# Fitting a nanobody to the sulfur carrier protein ThiS

How can a binder cover exposed hydrophobic side chains while also satisfying the charges and backbone groups around them? That is the problem at this site on ThiS from Bacillota, where nonpolar strand and loop residues lie among lysine, arginine and glutamates, next to a glycine-rich tail.

Target sequence: MTLNGVEKEVPGKISLLELLQQEGFQTERIAVEKNGEIIPKAAYEATWISETDKLEVVSFVGGG

Starting nanobody: EVQLLESGGGLVQPGGSLRLSCAASGRLGRIILMAWFRQAPGKERELVSEIDYDGEIKYADSVKGRFTISRDNSKNTLYLQMNSLKPEDTAVYYCNAQSMRRGEVDYYWGQGTLVTVSS

The predicted pose of the binder on its target:
């Protein structure tokens, strides 16, 4: 799978929430796009990541 | 493209209230954050309040308890209710929308609405 254009291994079943935490994202200040779909924060724990997924993570900009 | 149009600014005495509106149009389905910023003469533009696509809200410390941000999704309109206004709230208030595009954030700004708080 890719995260912001970087290949990453998915050795087992991992939730989007777990992946974001492992990568050090502060989940309260981000938006996530999975395969072209924006995923709401309430769904992070229930969203599963596969080896074919493309993730884009952005931070809100404006709080300086 | 996202277009933003602010309204509701004006002249008000200290302690007064105003309600700002920001009507959004265009391609709105990828907006991840909407916000109010303000810029007083000679100062940098500063965040006043924001609401994200999940409904999480943040306020600048200087406006907490006095200002309330809200959104009417059926009308694609962002609001800022400003109570207990002070002279230091005098500024041009800007609506901002942040849209997610191919892993990047695109910014859209309104033209601003002037709020003057003076005796």

Every structure and binding outcome here is computed, not measured. Numbering runs sequentially along each chain, without an antibody scheme. All mutations are in the binder, and each mutant is built on and compared with the baseline, the best design so far.

## Around target Phe60

Binder Asp52 forms a salt bridge with target Lys41 and touches Phe60, while binder Gln98 hydrogen-bonds to the target's Val61 backbone. How would you characterise the outcome of aspartate 52 to tryptophan with glutamine 98 to valine?

Predicted binding is essentially unchanged, so the starting design remains the baseline. Trp52 lies against target Ile30, Lys41 and Phe60, and Val98 also meets Phe60. Added packing may offset the lost polar bonds.

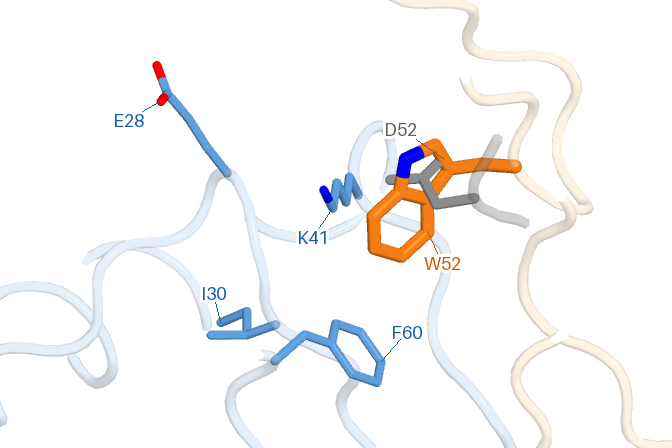
Aspartate 52 to tryptophan near target Ile30, Lys41 and Phe60, with the old side chain gray, the new orange and target residues blue. The close-ups each come from a single predicted structure, whose polar contacts are dashed; the text goes by what most predictions agree on, which may be fewer bonds.

Binder Ile32 rests on target Ala31 and Phe60, and binder Met100 spans target Glu33, Ile38, Glu56 and Val58. Would isoleucine 32 to tryptophan with methionine 100 to glutamine hold the target more firmly?

No, less firmly, by prediction. No reliable pose emerges, but extra bulk at 32 or polarity at 100 could disturb this largely nonpolar patch.

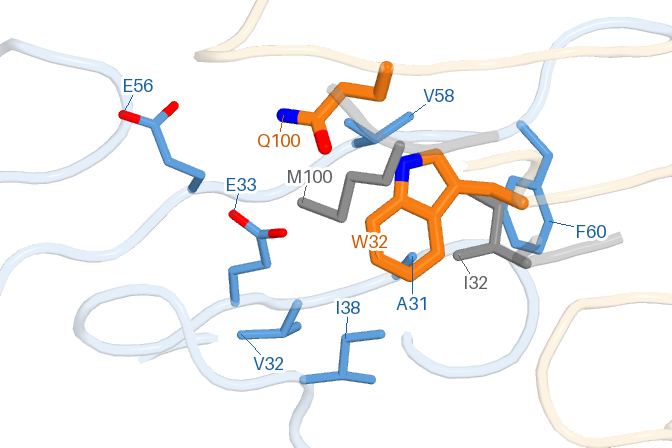
Isoleucine 32 to tryptophan and methionine 100 to glutamine, near target Ala31, Val58 and Phe60.

Binder Leu33 and Tyr107 touch target Phe60 and Val61, respectively. Is there any binding penalty from leucine 33 to phenylalanine with tyrosine 107 to glutamate?

None is predicted, and no bonus either. Phe33 keeps the Phe60 contact. Glu107 only grazes Val61, but binder Gln98 now packs there, perhaps compensating.

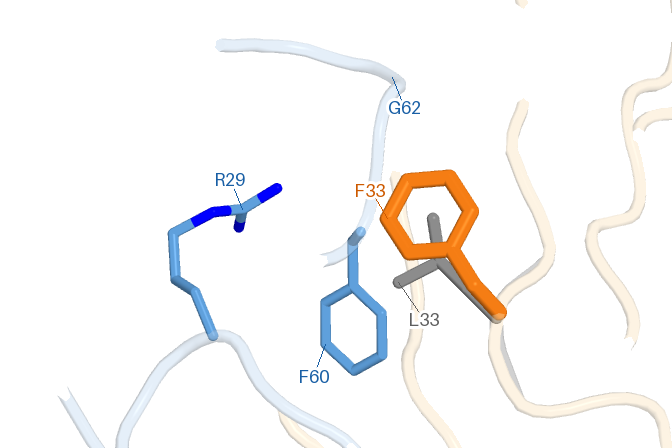
Leucine 33 to phenylalanine, near target Arg29, Phe60 and Gly62.

## The charged rim and neighbouring strands

Binder Asp52 pairs with target Lys41 and touches Phe60, while binder Glu56 only brushes that lysine. Where does aspartate 52 to tyrosine with glutamate 56 to asparagine land relative to the baseline?

It lands below in predicted binding, with its placement uncertain. Removing both acids near Lys41 may be costly, although the earlier tryptophan mutant tolerates losing Asp52.

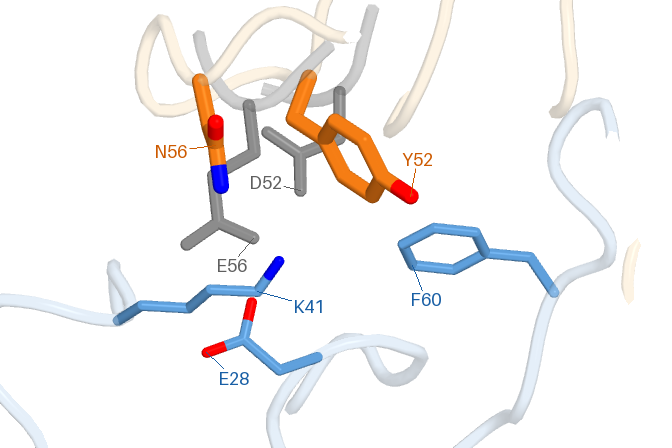
Aspartate 52 to tyrosine and glutamate 56 to asparagine, near target Glu28, Lys41 and Phe60.

Binder Arg30 forms a salt bridge with target Glu33, and binder Gly103 skims target Glu33, Glu56 and Val58. What is the outcome of arginine 30 to isoleucine with glycine 103 to alanine?

Modelled binding is about the same. Ile30 meets target Ile38, while Ala103 touches target Asn4 and hydrogen-bonds through its backbone to target Glu56. These gains may balance losing the salt bridge and some packing on target Phe60 and Gly62.

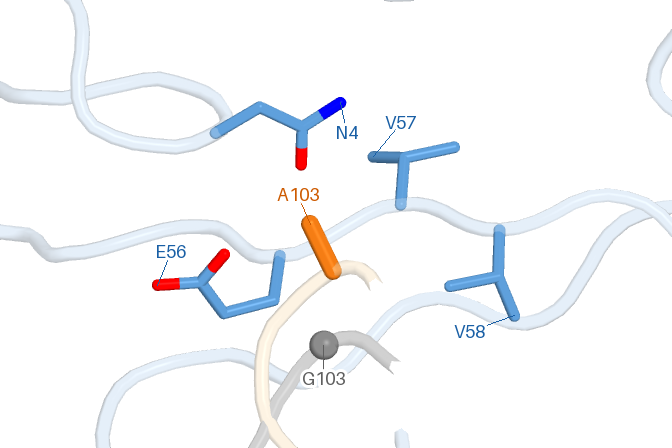
Glycine 103 to alanine, near target Asn4, Glu56 and Val58.

Binder Ile32 sits on target Ala31 and Phe60. Binder Asp54 lies against target Pro40 and Lys41, bonding to the lysine's backbone and charged tip. Would isoleucine 32 to leucine with aspartate 54 to serine give a firmer hold?

No, the predicted hold is looser, and the pose is unresolved. Serine cannot form the salt bridge and leucine branches differently, so either could be responsible.

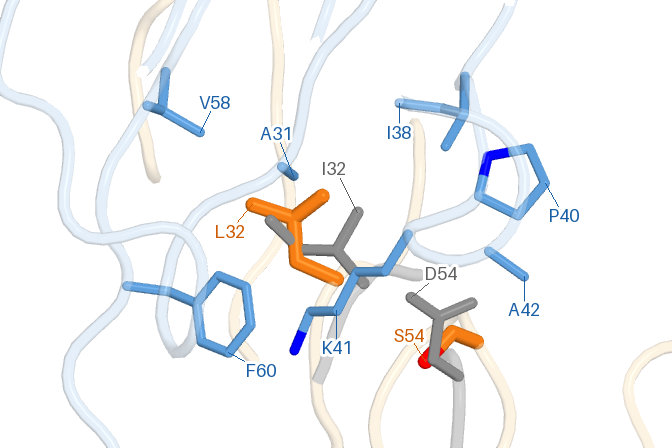
Isoleucine 32 to leucine and aspartate 54 to serine, near target Ala31, Lys41 and Phe60.

Binder Glu56 and Arg102 scarcely reach target Lys41 and Glu33, respectively. Does glutamate 56 to threonine with arginine 102 to serine carry a penalty?

Neither penalty nor bonus is computed. Thr56 has no lasting contact and Ser102 just brushes target Glu56, suggesting that the old side chains contribute little here.

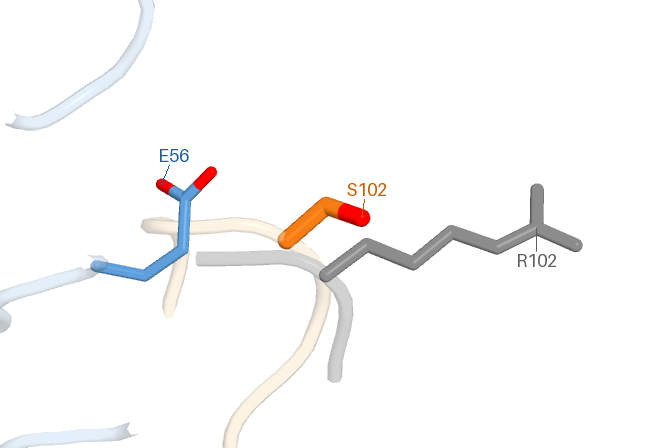
Arginine 102 to serine, near target Glu56.

Binder Leu33 leans on target Phe60, and binder Glu104 grazes target Val58. Where does leucine 33 to phenylalanine with glutamate 104 to glutamine place the mutant?

It is predicted to be on par with the baseline. Both replacements keep their predecessors' contacts, though binder Ile32 and Tyr53 lose some of theirs. Again, a ring at 33 seems to add little.

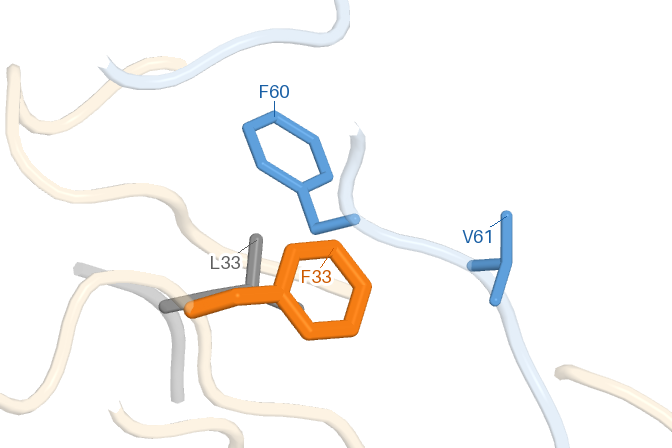
Leucine 33 to phenylalanine, near target Phe60 and Val61.

## The surface from target Arg29 to Tyr44

Binder Glu50 pairs with target Arg29. Binder Tyr53 nestles against target Ala31, Ile38 and Phe60, hydrogen-bonding to Tyr44 and the Ile39 backbone. How does binding respond to glutamate 50 to tyrosine with tyrosine 53 to glycine?

Predicted binding is impaired, and no dependable pose is found. The mutations remove a charge partner and a well-connected ring together, so their costs cannot be separated.

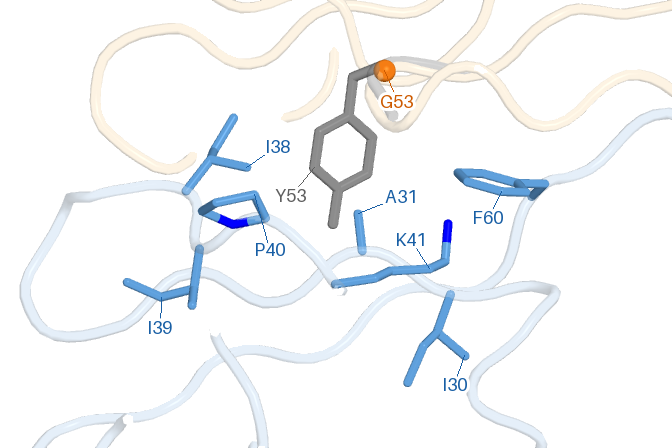
Tyrosine 53 to glycine, overlaid on the earlier design's pose near target Ala31, Ile38 and Phe60.

Binder Ile32 shares target Ala31 and Phe60 with that same hydrogen-bonding Tyr53. Would isoleucine 32 to methionine with tyrosine 53 to asparagine tighten the grip?

No, the modelled grip weakens, leaving the contacts uncertain. Asparagine is probably too short to replace the ring and its hydroxyl, and flexible methionine may also fit poorly.

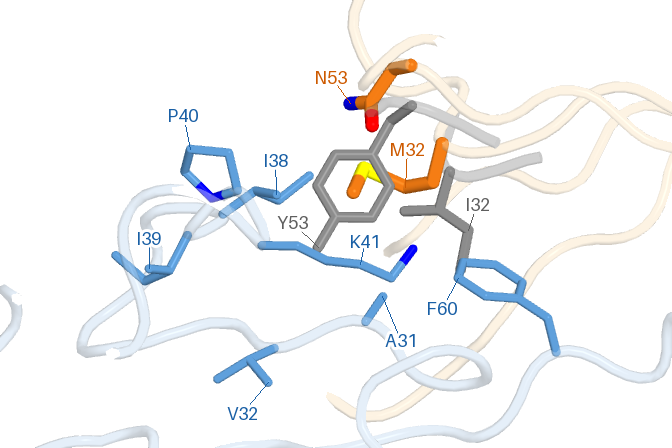
Tyrosine 53 to asparagine and isoleucine 32 to methionine, near target Ala31, Ile38 and Phe60.

Binder Asp54 engages target Pro40 and Lys41, while binder Glu104 hardly meets target Val58. Is there a cost to aspartate 54 to threonine with glutamate 104 to proline?

Yes, a binding penalty is predicted, with no trustworthy pose. Threonine, like serine, lacks the charge that suits Lys41, though proline could also distort the binder's CDR3 loop.

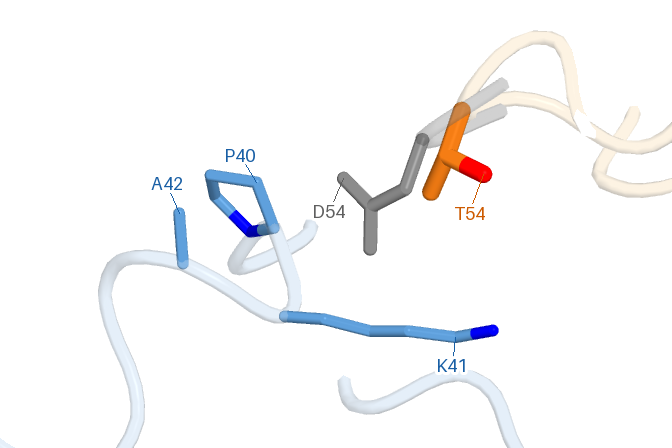
Aspartate 54 to threonine, near target Pro40, Lys41 and Ala42.

## Along the target's C-terminal strand

Still in the starting design, binder Gly103 skims target Glu33, Glu56 and Val58, and binder Tyr107 rests on target Val61. Where does glycine 103 to alanine with tyrosine 107 to valine land?

Its predicted binding is far above the baseline, which it replaces. Ala103 touches target Asn4, and Val107 joins binder Gln98 against target Val61. Binder Arg30 gains packing on target Ile38 and a hydrogen bond to the Gly36 backbone. Alanine may steady the loop while compact valine eases its fit. The earlier Ala103 mutant, which lacks Arg30, shows no gain, so context probably matters.

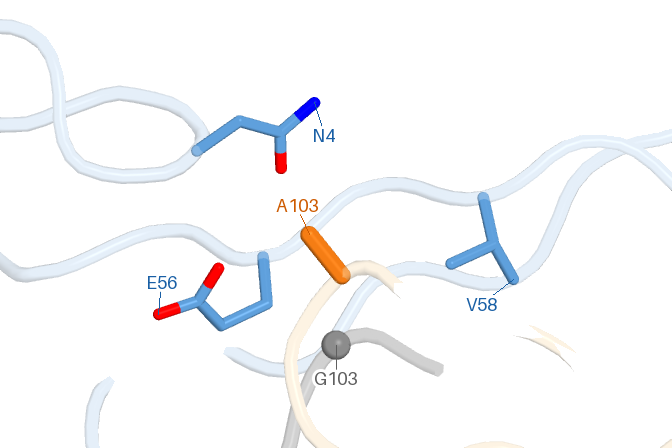
Glycine 103 to alanine, near target Asn4, Glu56 and Val58.

Binder Glu56 now sits near the like charge of target Glu28, and binder Val105 touches target Val58 and Val61. How would you characterise glutamate 56 to aspartate with valine 105 to leucine?

Predicted binding improves, and both mutations enter the baseline. Asp56 remains near Glu28 but forms a salt bridge with target Lys41, while Leu105 covers the same valines. The new charge pair, fuller packing or both could explain the gain.

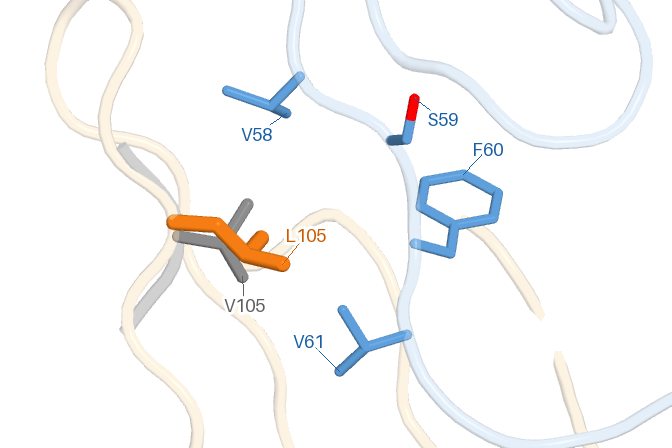
Valine 105 to leucine, near target Val58, Phe60 and Val61.

Binder Ile32 contacts target Ala31 and Phe60, and binder Arg102 now lies against target Glu56. Would isoleucine 32 to valine with arginine 102 to glycine hold on more firmly?

Yes, more firmly in the prediction, making this the baseline. Val32 keeps the same partners, and Gly102 only skims the target. Binder Tyr53 hydrogen-bonds to the target's Ile39 backbone, and binder Arg30 and Met100 gain packing. Unlike tryptophan, leucine and methionine, valine keeps isoleucine's branching with less bulk, perhaps letting neighbours settle closer. Glycine may contribute too.

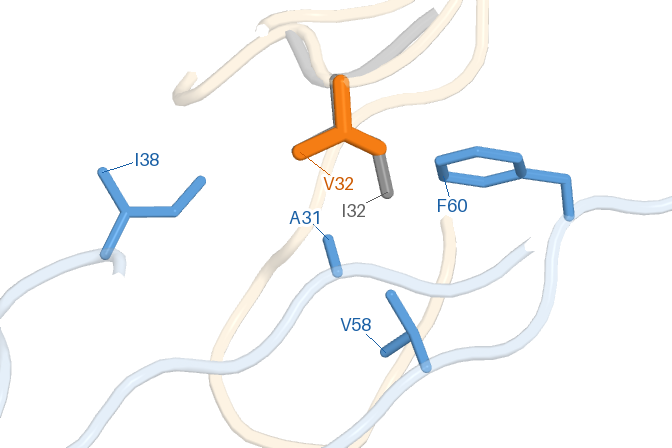
Isoleucine 32 to valine, near target Ala31, Ile38 and Phe60.

## The flanks at target Lys41 and Asn4

Binder Asp52 pairs with target Lys41 and touches Phe60. Binder Ala103 meets target Asn4 and bonds through its backbone to target Glu56. Any penalty from aspartate 52 to phenylalanine with alanine 103 to asparagine?

Yes, computed binding suffers. Phe52 retains only Phe60, and Asn103 touches both of alanine's partners without the hydrogen bond. Packing apparently fails to repay the lost polar bonds.

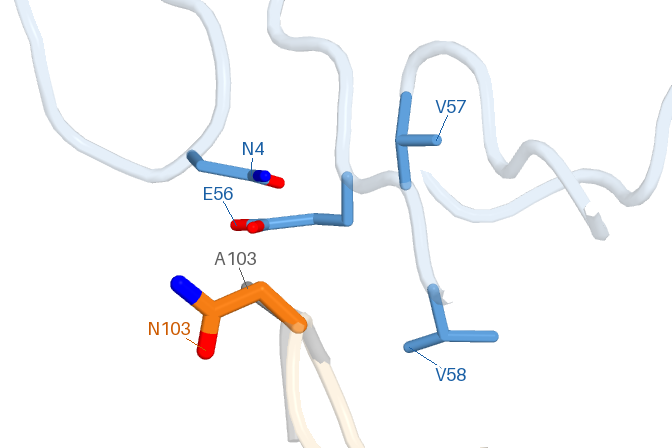
Alanine 103 to asparagine, near target Asn4 and Glu56.

Binder Tyr53 covers target Ala31, Ile38 and Phe60 and bonds to Ile39 and Tyr44, while binder Asp54 engages target Pro40 and Lys41. Where does tyrosine 53 to leucine with aspartate 54 to proline stand?

It stands below the baseline in predicted binding. Leu53 reaches only target Ile38, and Pro54 touches Ile38 and Pro40. The hydrogen bonds and salt bridge at these positions vanish, a likely cause.

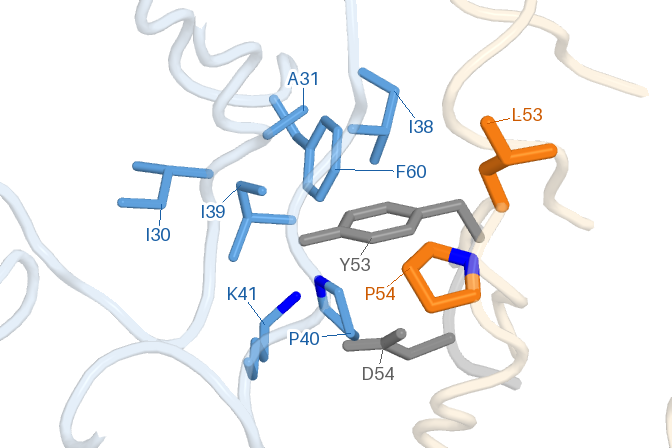
Tyrosine 53 to leucine and aspartate 54 to proline, near target Ile38, Pro40 and Lys41.

Binder Asp52 contacts target Lys41 and Phe60, and binder Val107 rests on target Val61. What follows from aspartate 52 to leucine with valine 107 to phenylalanine?

Predicted binding is greatly impaired. Leu52 keeps Phe60 without the salt bridge, Phe107 finds no stable contact, and binder Arg30 loses its packing and backbone bond. A ring at 107 may undo the fit that valine allows, compounding the lost charge.

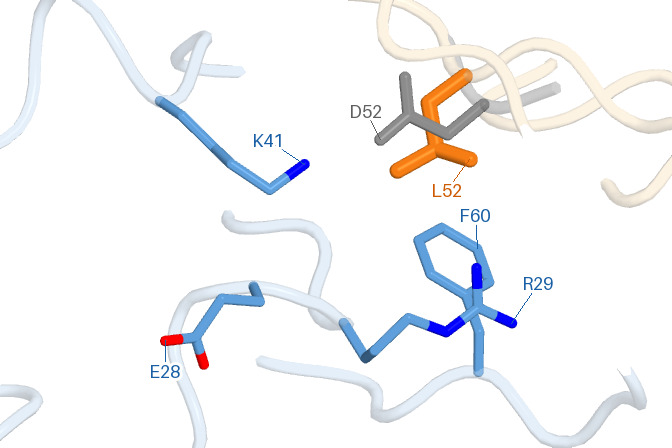
Aspartate 52 to leucine, near target Lys41 and Phe60.

Binder Ala103 meets target Asn4 and Glu56, and binder Leu105 covers target Val58, Phe60 and Val61. Would alanine 103 to isoleucine with leucine 105 to aspartate strengthen the hold?

No, the expected hold is far weaker. Neither new residue stays in contact, and binder Arg30 again loses its packing and backbone bond. Aspartate is costly to bury against nonpolar side chains, and isoleucine may be too bulky at 103.

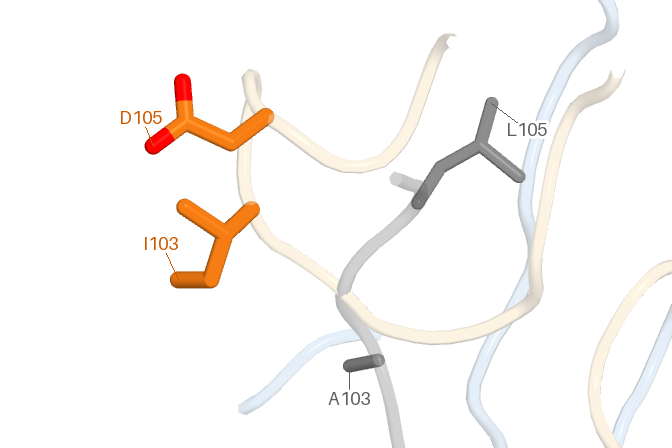
Leucine 105 to aspartate and alanine 103 to isoleucine, with the old binder overlaid on the new pose and no target residue near enough to draw.

Binder Arg30 pairs with target Glu33, touches Ile38 and bonds to the Gly36 backbone. Binder Asp52 contacts target Lys41 and Phe60. Is there a penalty for arginine 30 to serine with aspartate 52 to glutamate?

Yes, one is predicted. Glu52 preserves aspartate's contacts, but Ser30 has no steady partner and binder Tyr53 loses its hydrogen bonds. Serine may lack the reach of arginine or isoleucine, or the longer acid may displace Tyr53.

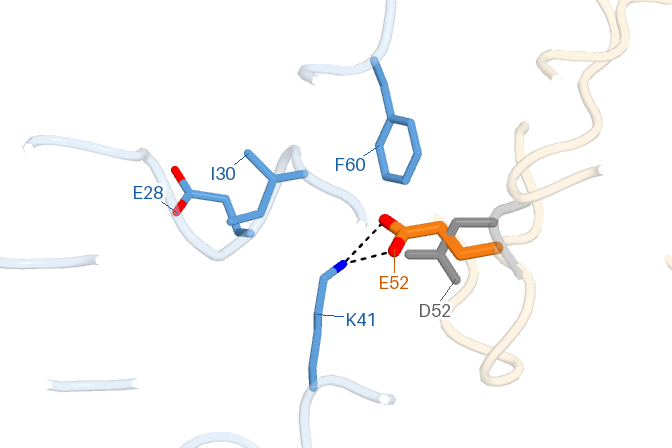
Aspartate 52 to glutamate, near target Lys41 and Phe60.

## The whole interface

The best design combines glycine 103 to alanine, tyrosine 107 to valine, glutamate 56 to aspartate, valine 105 to leucine, isoleucine 32 to valine and arginine 102 to glycine. Its interface is confidently modelled, and its predicted binding is far better than the starting nanobody's.

Final sequence: EVQLLESGGGLVQPGGSLRLSCAASGRLGRIVLMAWFRQAPGKERELVSEIDYDGDIKYADSVKGRFTISRDNSKNTLYLQMNSLKPEDTAVYYCNAQSMRGAELDVYWGQGTLVTVSS

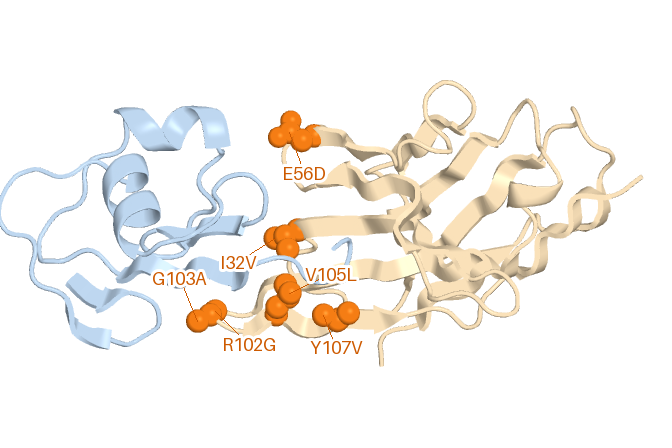
The final complex, with the target pale blue, the binder pale orange and side chains that differ from the start as orange spheres.

Because the mutations come in pairs, preferences at single positions remain inferences. Over the target's Ala31, Val58, Phe60 and Val61, the predictions favor nonpolar binder side chains of modest size: Val32, Met100, Leu105 and Val107. Leucine or phenylalanine serves at 33, and small residues suit 102 and 103. Binder Tyr53 links this patch to its polar surroundings by both packing and hydrogen-bonding.

Around the rim, they favor complementary charges: binder Asp52, Asp54 and Asp56 around target Lys41, binder Arg30 at target Glu33, and binder Glu50 at target Arg29. They argue against larger or differently branched residues at binder position 32, bulk at 103, an acid at 105 and a ring at 107. They also disfavor replacing Tyr53 or Asp54, or giving up a salt bridge without compensating packing.